Target: a GNAT family protein from Paenibacillaceae, possibly a single domain of it.

Target sequence: MLGQGYGREALSLLQKFAFETLNLNRLELEVYDFNERGRRCYASCGFKEEGRLRQKMFKNGKYCDVIVMSVLAEEYRANQK

Starting nanobody, numbered sequentially along the chain: QVQLQESGGGSVQAGGSLKLSCAASGRTFSIYLMGWFRQAPGQDREFVATIDRDGKTYYADSVKGRFTISRDNAKNTGYLQMNSLKPEDTAVYYCAALTSGGPGSNYLRLYWGQGTQVTVSS

The two are predicted to dock like this:
């Protein structure tokens, strides 16, 4: 299953740095609308979809949307179990 | 806004060395953390190494003593020196960065590079 997932452990490490070391309120990222596996992986790590940027990118011969996903510090702390 | 481009991948024999580079371009805000992650066929992406703005480093146990991460803040470029390579190091290596969202922002943005293939033959 190549290219699937960005690794829950890898994303957890990045979240830990953002929220525990830098003490900022939110971490966000963008993902192409057609990258369903990436979107599911981020969702499984607590990222929530909060926006869609219509036809922002031209990829593989067509325009695609960009999905904005994010996680808040309070959500991160609630999920530390 | 920010694009990460990896380079330096390739094929080497076990015991060999490679040096990966990750150049950040575009609208450059502060890069708080640069890191390297890797994904072998059939596996999830796993942590390899990170380096913060102050030069503090952290490594996965499987690469300690063999890999060295560094960064050049003036060039917005990170590096991964990989020595004593083993077939188990074969993977696509991805650069990652946590950057500020902009002046006055209270959030971070996560960026990934496109990946560069590293193949280590026995």
């Amino acid at each position: 299953m190549l290219g699937q997932g960005y690794g829950r452990e890898a994303l957890s490490l990045l979240q830990k740095f953002a929220f525990e070391t830098l003490n900022l309120n939110r971490l966000e990222l963008e993902v192409y609308d057609f990258n369903e596996r990436g979107r599911r992986c981020y969702a499984s790590c607590g990222f929530k979809e909060e926006g869609r940027l219509r036809q922002k990118m031209f990829k593989n011969g067509k325009y695609c949307d960009v999905i904005v996903m994010s996680v808040l510090a309070e959500e991160y702390r609630a999920n530390q179990k | 806004q920010v694009q990460l481009q990896e380079s330096g991948g390739g094929s080497v024999q076990a015991g060999g060395s490679l040096k990966l580079s990750c150049a950040a371009s575009g609208r450059t805000f502060s890069i708080y953390l640069m890191g390297w992650f890797r994904q072998a066929p059939g596996q999830d992406r796993e942590f390899v190494a990170t380096i913060d703005r102050d030069g503090k480093t952290y490594y996965a146990d499987s690469v300690k003593g063999r890999f060295t991460i560094s960064r050049d803040n003036a060039k917005n470029t990170g590096y991964l020196q990989m020595n004593s390579l083993k077939p188990e190091d074969t993977a696509v290596y991805y650069c990652a960065a946590l950057t500020s969202g902009g002046p006055g922002s209270n959030y971070l943005r996560l960026y990934w590079g496109q990946g560069t293939q590293v193949t280590v033959s026995s």

None of these binders was made or assayed, and all structures and binding effects are computed predictions.

## Trial 1: T50S+L108F

Binder T50, in CDR2, had no stable target contact. L108, in CDR3, rested against target A18, L22 and L24 and formed backbone hydrogen bonds with strand residues R26 and E28. The predicted call for T50S+L108F was greatly reduced binding, so the starting design remained the incumbent, or best so far. No reliable complex emerged. A rigid phenyl ring may have crowded the leucine's site, but neither mutation was tried alone.

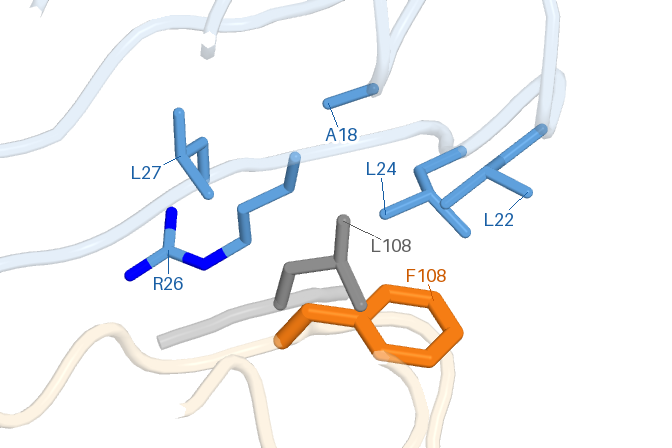
L108F near target A18, L22, L24, R26 and L27, with the old side chain gray, the new one orange and target residues blue. Dashes in these pictures mark polar contacts in a single prediction; the discussion ignores those that don't recur across predictions.

## Trial 2: L33A

Binder L33, in CDR1, lay against F17 on a target helix. L33A was predicted to give a poorer binder than the incumbent and was dropped. The variant could not be placed on the target with confidence. Alanine's methyl group was probably too small to cover the aromatic ring as leucine had.

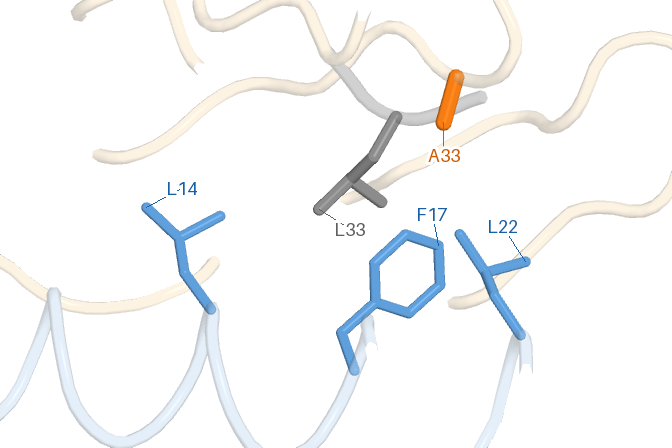
L33A with target L14, F17 and L22.

## Trial 3: T28I

Binder T28, in CDR1, made no lasting contact with the target. With T28I, predicted binding improved, and the variant became the incumbent. The more hydrophobic isoleucine also lacked a stable target contact, so the contacts did not explain the gain.

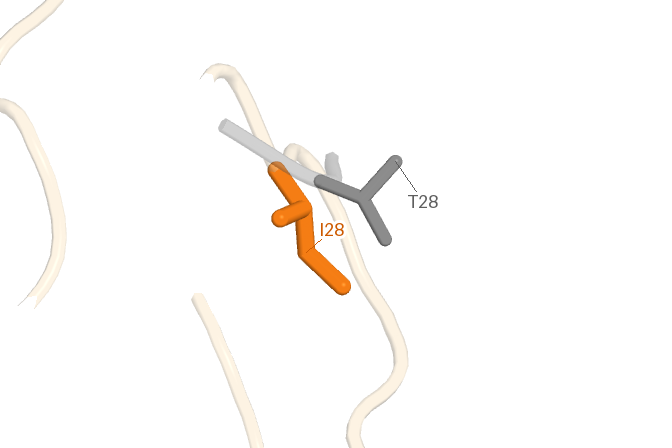
T28I, with no target residue close enough to draw.

## Trial 4: S100Y

Binder S100, in CDR3, had no consistent partner on the target. Much weaker binding was computed for S100Y, which was discarded. The tyrosine reached target L24, while binder framework residue D44 gained packing against target G7 and hydrogen bonds to the backbone of G7 and R8. These added contacts did not account for the loss, although the bulky ring might have strained CDR3.

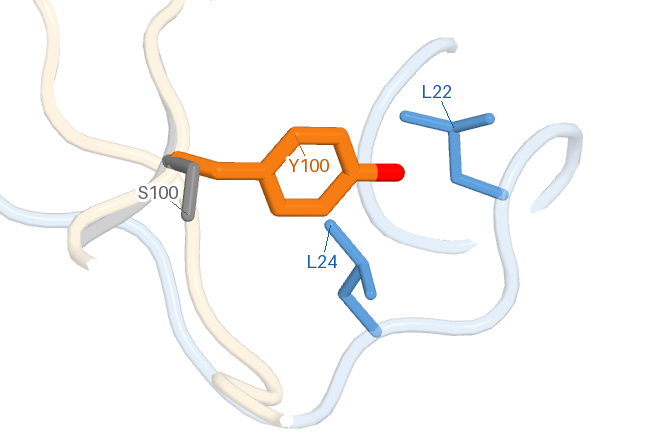
S100Y with target L22 and L24.

## Trial 5: L33I

This trial examined L33I, at the CDR1 leucine that touched target F17. Predicted binding was sharply diminished, and the incumbent stood. Isoleucine still met F17, but binder L98 lost its own contact with that ring. Because the two side chains are isomers, the result suggested that shape mattered here: branching nearer the backbone may have disturbed the packing around F17.

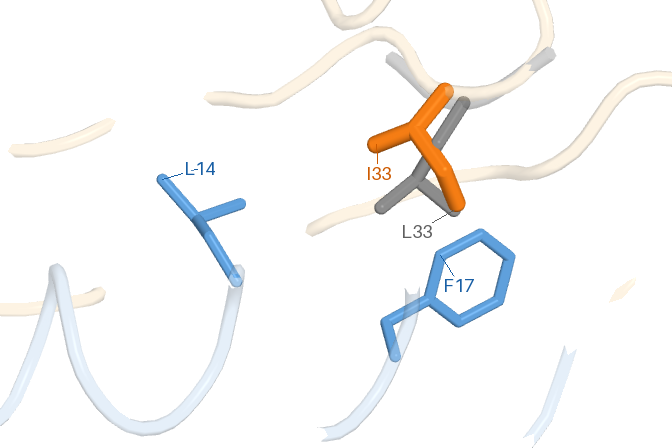
L33I with target L14 and F17.

## Trial 6: L33Y+R109L

Binder L33 contacted target F17, while R109, in CDR3, lay against target E28 and formed salt bridges with E28 and E30. The prediction for L33Y+R109L was a large reduction in binding, and the pair was set aside. No dependable binding mode was found. Tyrosine may have fitted poorly beside F17, and leucine could not pair with the glutamates, but the two effects could not be separated.

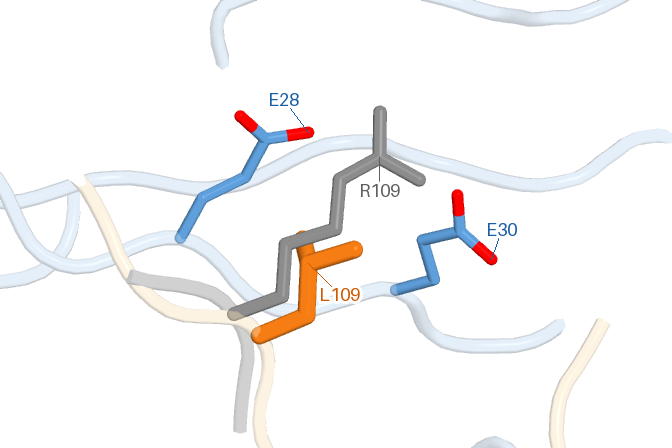
R109L with target E28 and E30.

## Trial 7: Y32D+D54N

Binder Y32, in CDR1, touched target L22 and L24, whereas D54, in CDR2, had no regular contact. Y32D+D54N was predicted to make a better binder than the incumbent, and both mutations were carried forward. D32 touched only L22, N54 remained without a partner, and binder N106 gained a backbone hydrogen bond to target R26. Removing the ring may have let CDR3 settle against the target strand, though neither mutation could be credited individually.

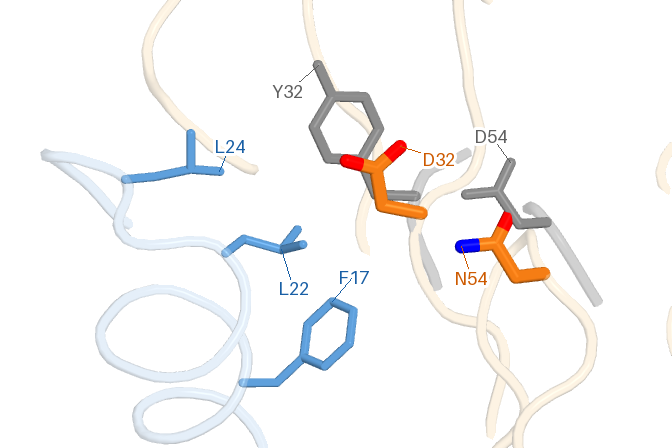
Y32D+D54N with target F17, L22 and L24.

## Trial 8: L33R

L33R placed arginine at the CDR1 position bordering target F17. Predicted binding deteriorated markedly, so leucine was retained. Arginine still touched F17, but three other binder residues lost target contacts: F37 with L14, F47 with L13, and L98 with F17. The long, charged side chain probably unseated the binder from this hydrophobic helix face.

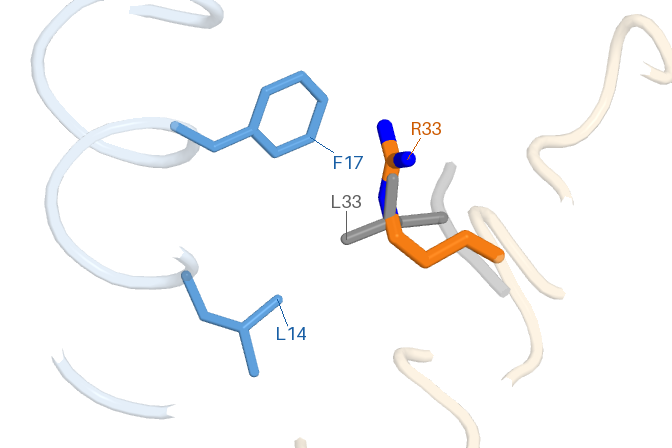
L33R with target L14 and F17.

## Trial 9: D52N+L98S

Binder D52, in CDR2, rested on target F17, and L98, in CDR3, on both L14 and F17. Far weaker binding was computed for D52N+L98S, and the incumbent was unchanged. The model yielded no trustworthy complex. Serine may have been too short to fill the space against the helix, but the loss of charge at position 52 could also have contributed.

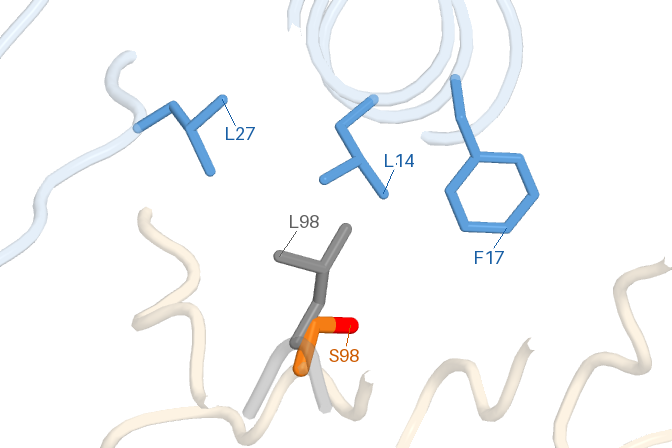
L98S with target L14, F17 and L27.

## Trial 10: L110I

Binder L110, in CDR3, contacted target L14 and L29 and shared backbone hydrogen bonding with E28. Binding was predicted to be essentially unaffected by L110I, which was not adopted. Isoleucine preserved those interactions and also reached target L27. This site between helix and strand apparently accepted either branched hydrophobic side chain.

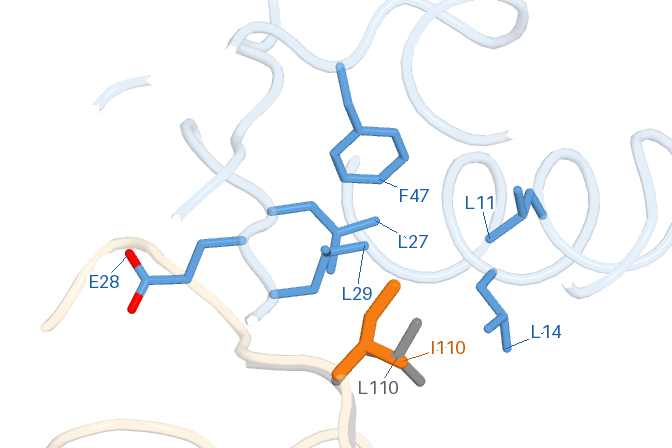
L110I with target L11, L14, L27, E28, L29 and F47.

## Trial 11: Y58E

Binder Y58, in CDR2, had no persistent target contact. The predicted call for Y58E was enhanced binding, making this variant the incumbent. Glutamate found no stable partner either. It made the binder's surface more polar and more negative, but no direct interaction accounted for the improvement.

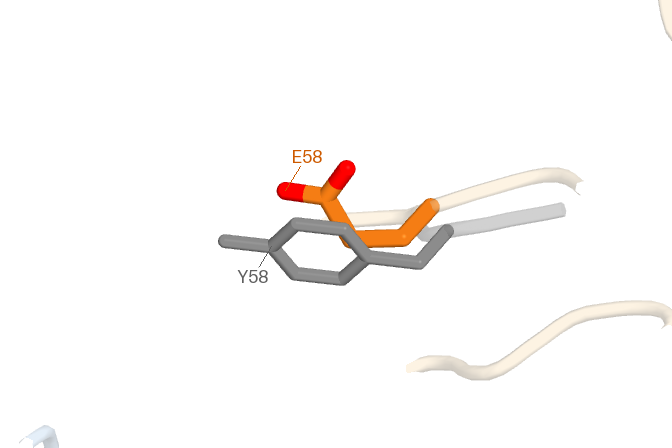
Y58E, with no target residue near enough to be shown.

## Trial 12: L98M

Binder L98 sat against target L14 and F17. L98M was expected to bind on par with the incumbent and was not taken forward. Methionine kept both contacts and extended to target L27, while binder L108 gained contact with target L22. A flexible, uncharged side chain of similar size seemed to fill the space about as well as leucine.

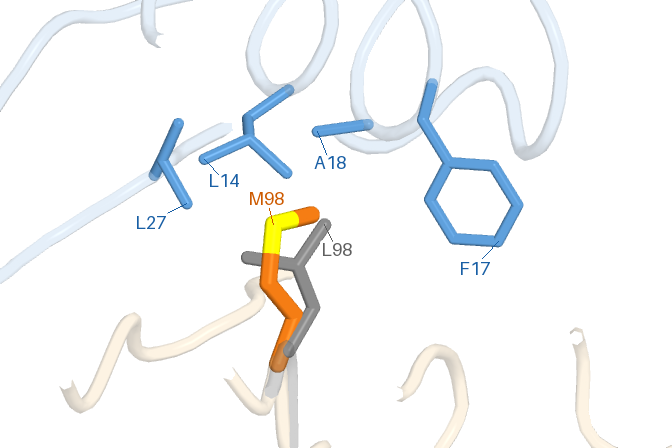
L98M with target L14, F17, A18 and L27.

## Trial 13: L98D+N106S

Binder L98 contacted target L14 and F17. N106, also in CDR3, touched target N25 and formed backbone hydrogen bonds with N25 and R26. With L98D+N106S, predicted binding deteriorated severely, and the pair was rejected. No credible arrangement on the target was obtained. Burying a short, charged aspartate against hydrophobic residues would be costly, although this trial alone could not assign the cause.

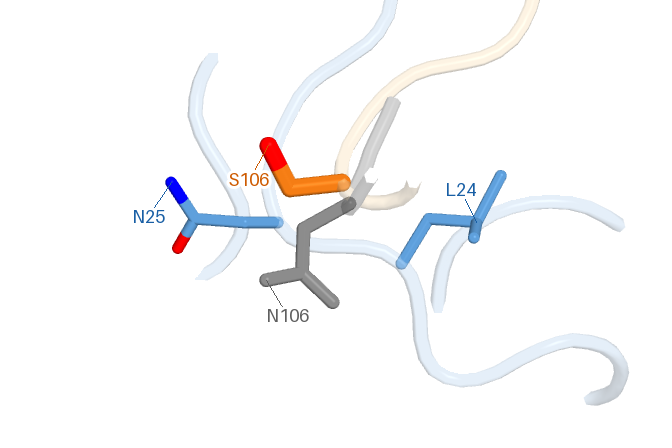
N106S with target L24 and N25.

## Trial 14: L98Q

L98Q put an amide side chain where leucine had met target L14 and F17. Computed binding was roughly unaltered, and the incumbent stayed. Glutamine lost F17 but touched L14 and hydrogen-bonded to its backbone. Elsewhere, binder D32 reached target F17, binder L108 reached target L22, and binder Q39 bonded to the target G5 backbone, while binder D44 lost its bond to target G7. A polar group thus seemed tolerable when neutral and long enough to find a partner.

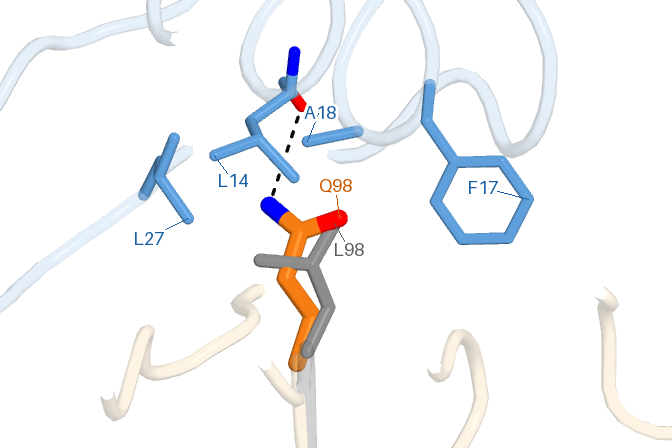
L98Q with target L14, F17, A18 and L27.

## Trial 15: N106S

Here N106S was examined alone, at the binder residue that touched target N25 and paired with the backbone of N25 and R26. Predicted binding was little affected, and asparagine was kept. Serine lost the packing contact but preserved the hydrogen bonds, suggesting that this position worked mainly through its backbone. The result also pointed to L98D as the likely cause of the loss in trial 13.

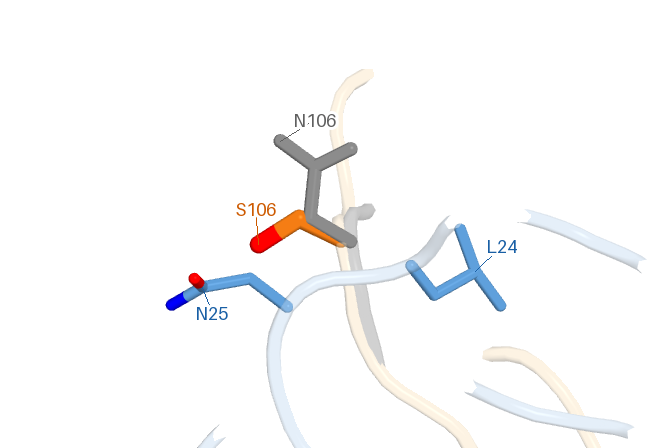
N106S beside target L24 and N25.

## Trial 16: L33I+N106D

Binder L33 rested on target F17, and N106 engaged target N25 and R26. L33I+N106D was predicted to reduce binding and was not retained. D106 kept the backbone pairing, touched target L24 and N25, and added a hydrogen bond to the N25 backbone. I33 only grazed target F17 and L22. Binder D52 and L98 lost target F17 and binder D32 lost target L22, although binder T50 and F37 gained target F17 and L13, respectively. Given trial 5, L33I was the likelier cause.

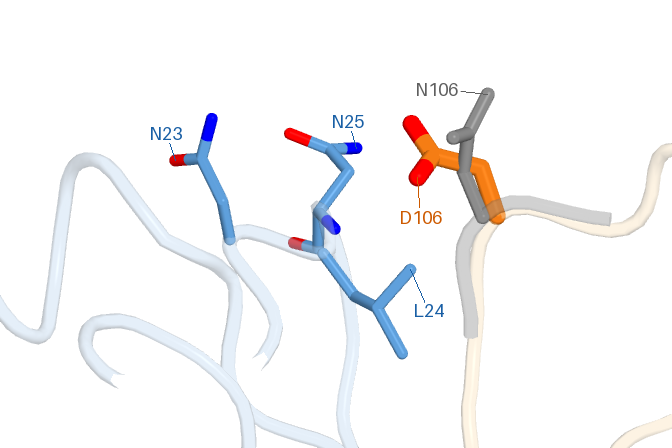
N106D with target N23, L24 and N25.

## Trial 17: L108I+L110K

Binder L108 contacted target F17, A18 and L24, and L110 contacted target L14 and L29. Both formed backbone hydrogen bonds to the target strand. L108I+L110K was predicted to be a far poorer binder than the incumbent and was discarded. Its position on the target could not be established. Lysine probably brought a charge into a hydrophobic site, but the altered branching at position 108 may also have mattered.

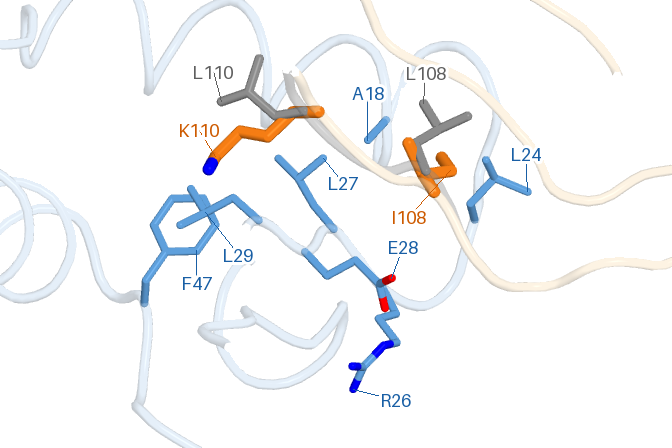
L108I+L110K laid onto the earlier design's pose, with target A18, L24, R26, L27, E28, L29 and F47.

## Final design

The best design came from trial 11 and carried T28I+Y32D+D54N+Y58E. It was predicted to bind far better than the starting nanobody, with a confidently modelled interface.

Final sequence: QVQLQESGGGSVQAGGSLKLSCAASGRIFSIDLMGWFRQAPGQDREFVATIDRNGKTEYADSVKGRFTISRDNAKNTGYLQMNSLKPEDTAVYYCAALTSGGPGSNYLRLYWGQGTQVTVSS

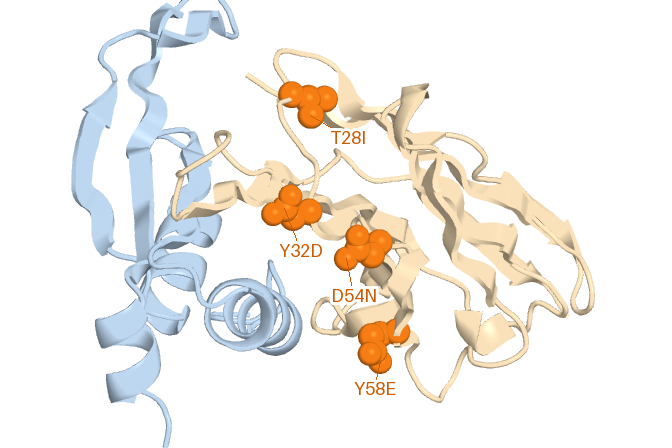
The final complex, with the target pale blue, the binder pale orange and side chains that differ from the start as orange spheres.

## What the predictions favored

The predictions favored a binder that covered the target's hydrophobic helix face and paired CDR3 with the neighboring strand. On the helix, binder L33, D52, L98 and L108 surrounded target F17, while framework F37, F47 and W112 covered target A10, L13 and L14. W112 also hydrogen-bonded to target Y42. Along the strand, binder N106, L108 and L110 supplied backbone hydrogen bonds, Y107 lay against target R26 and E28, and R109 formed salt bridges with target E28 and E30.

Binder position 33 favored leucine over every alternative tried. Position 98 accepted leucine, methionine or glutamine, all uncharged and of similar size, position 110 accepted leucine or isoleucine, and position 106 accepted asparagine or serine. L108 and R109 appeared worth keeping, although they were changed only in double mutants. The predictions argued against tyrosine at position 100 and, less directly, against short polar residues at 98 or lysine at 110. Extra contacts did not by themselves improve predicted binding. The gains came from CDR1 and CDR2 mutations at or beyond the edge of the interface, which left its core intact.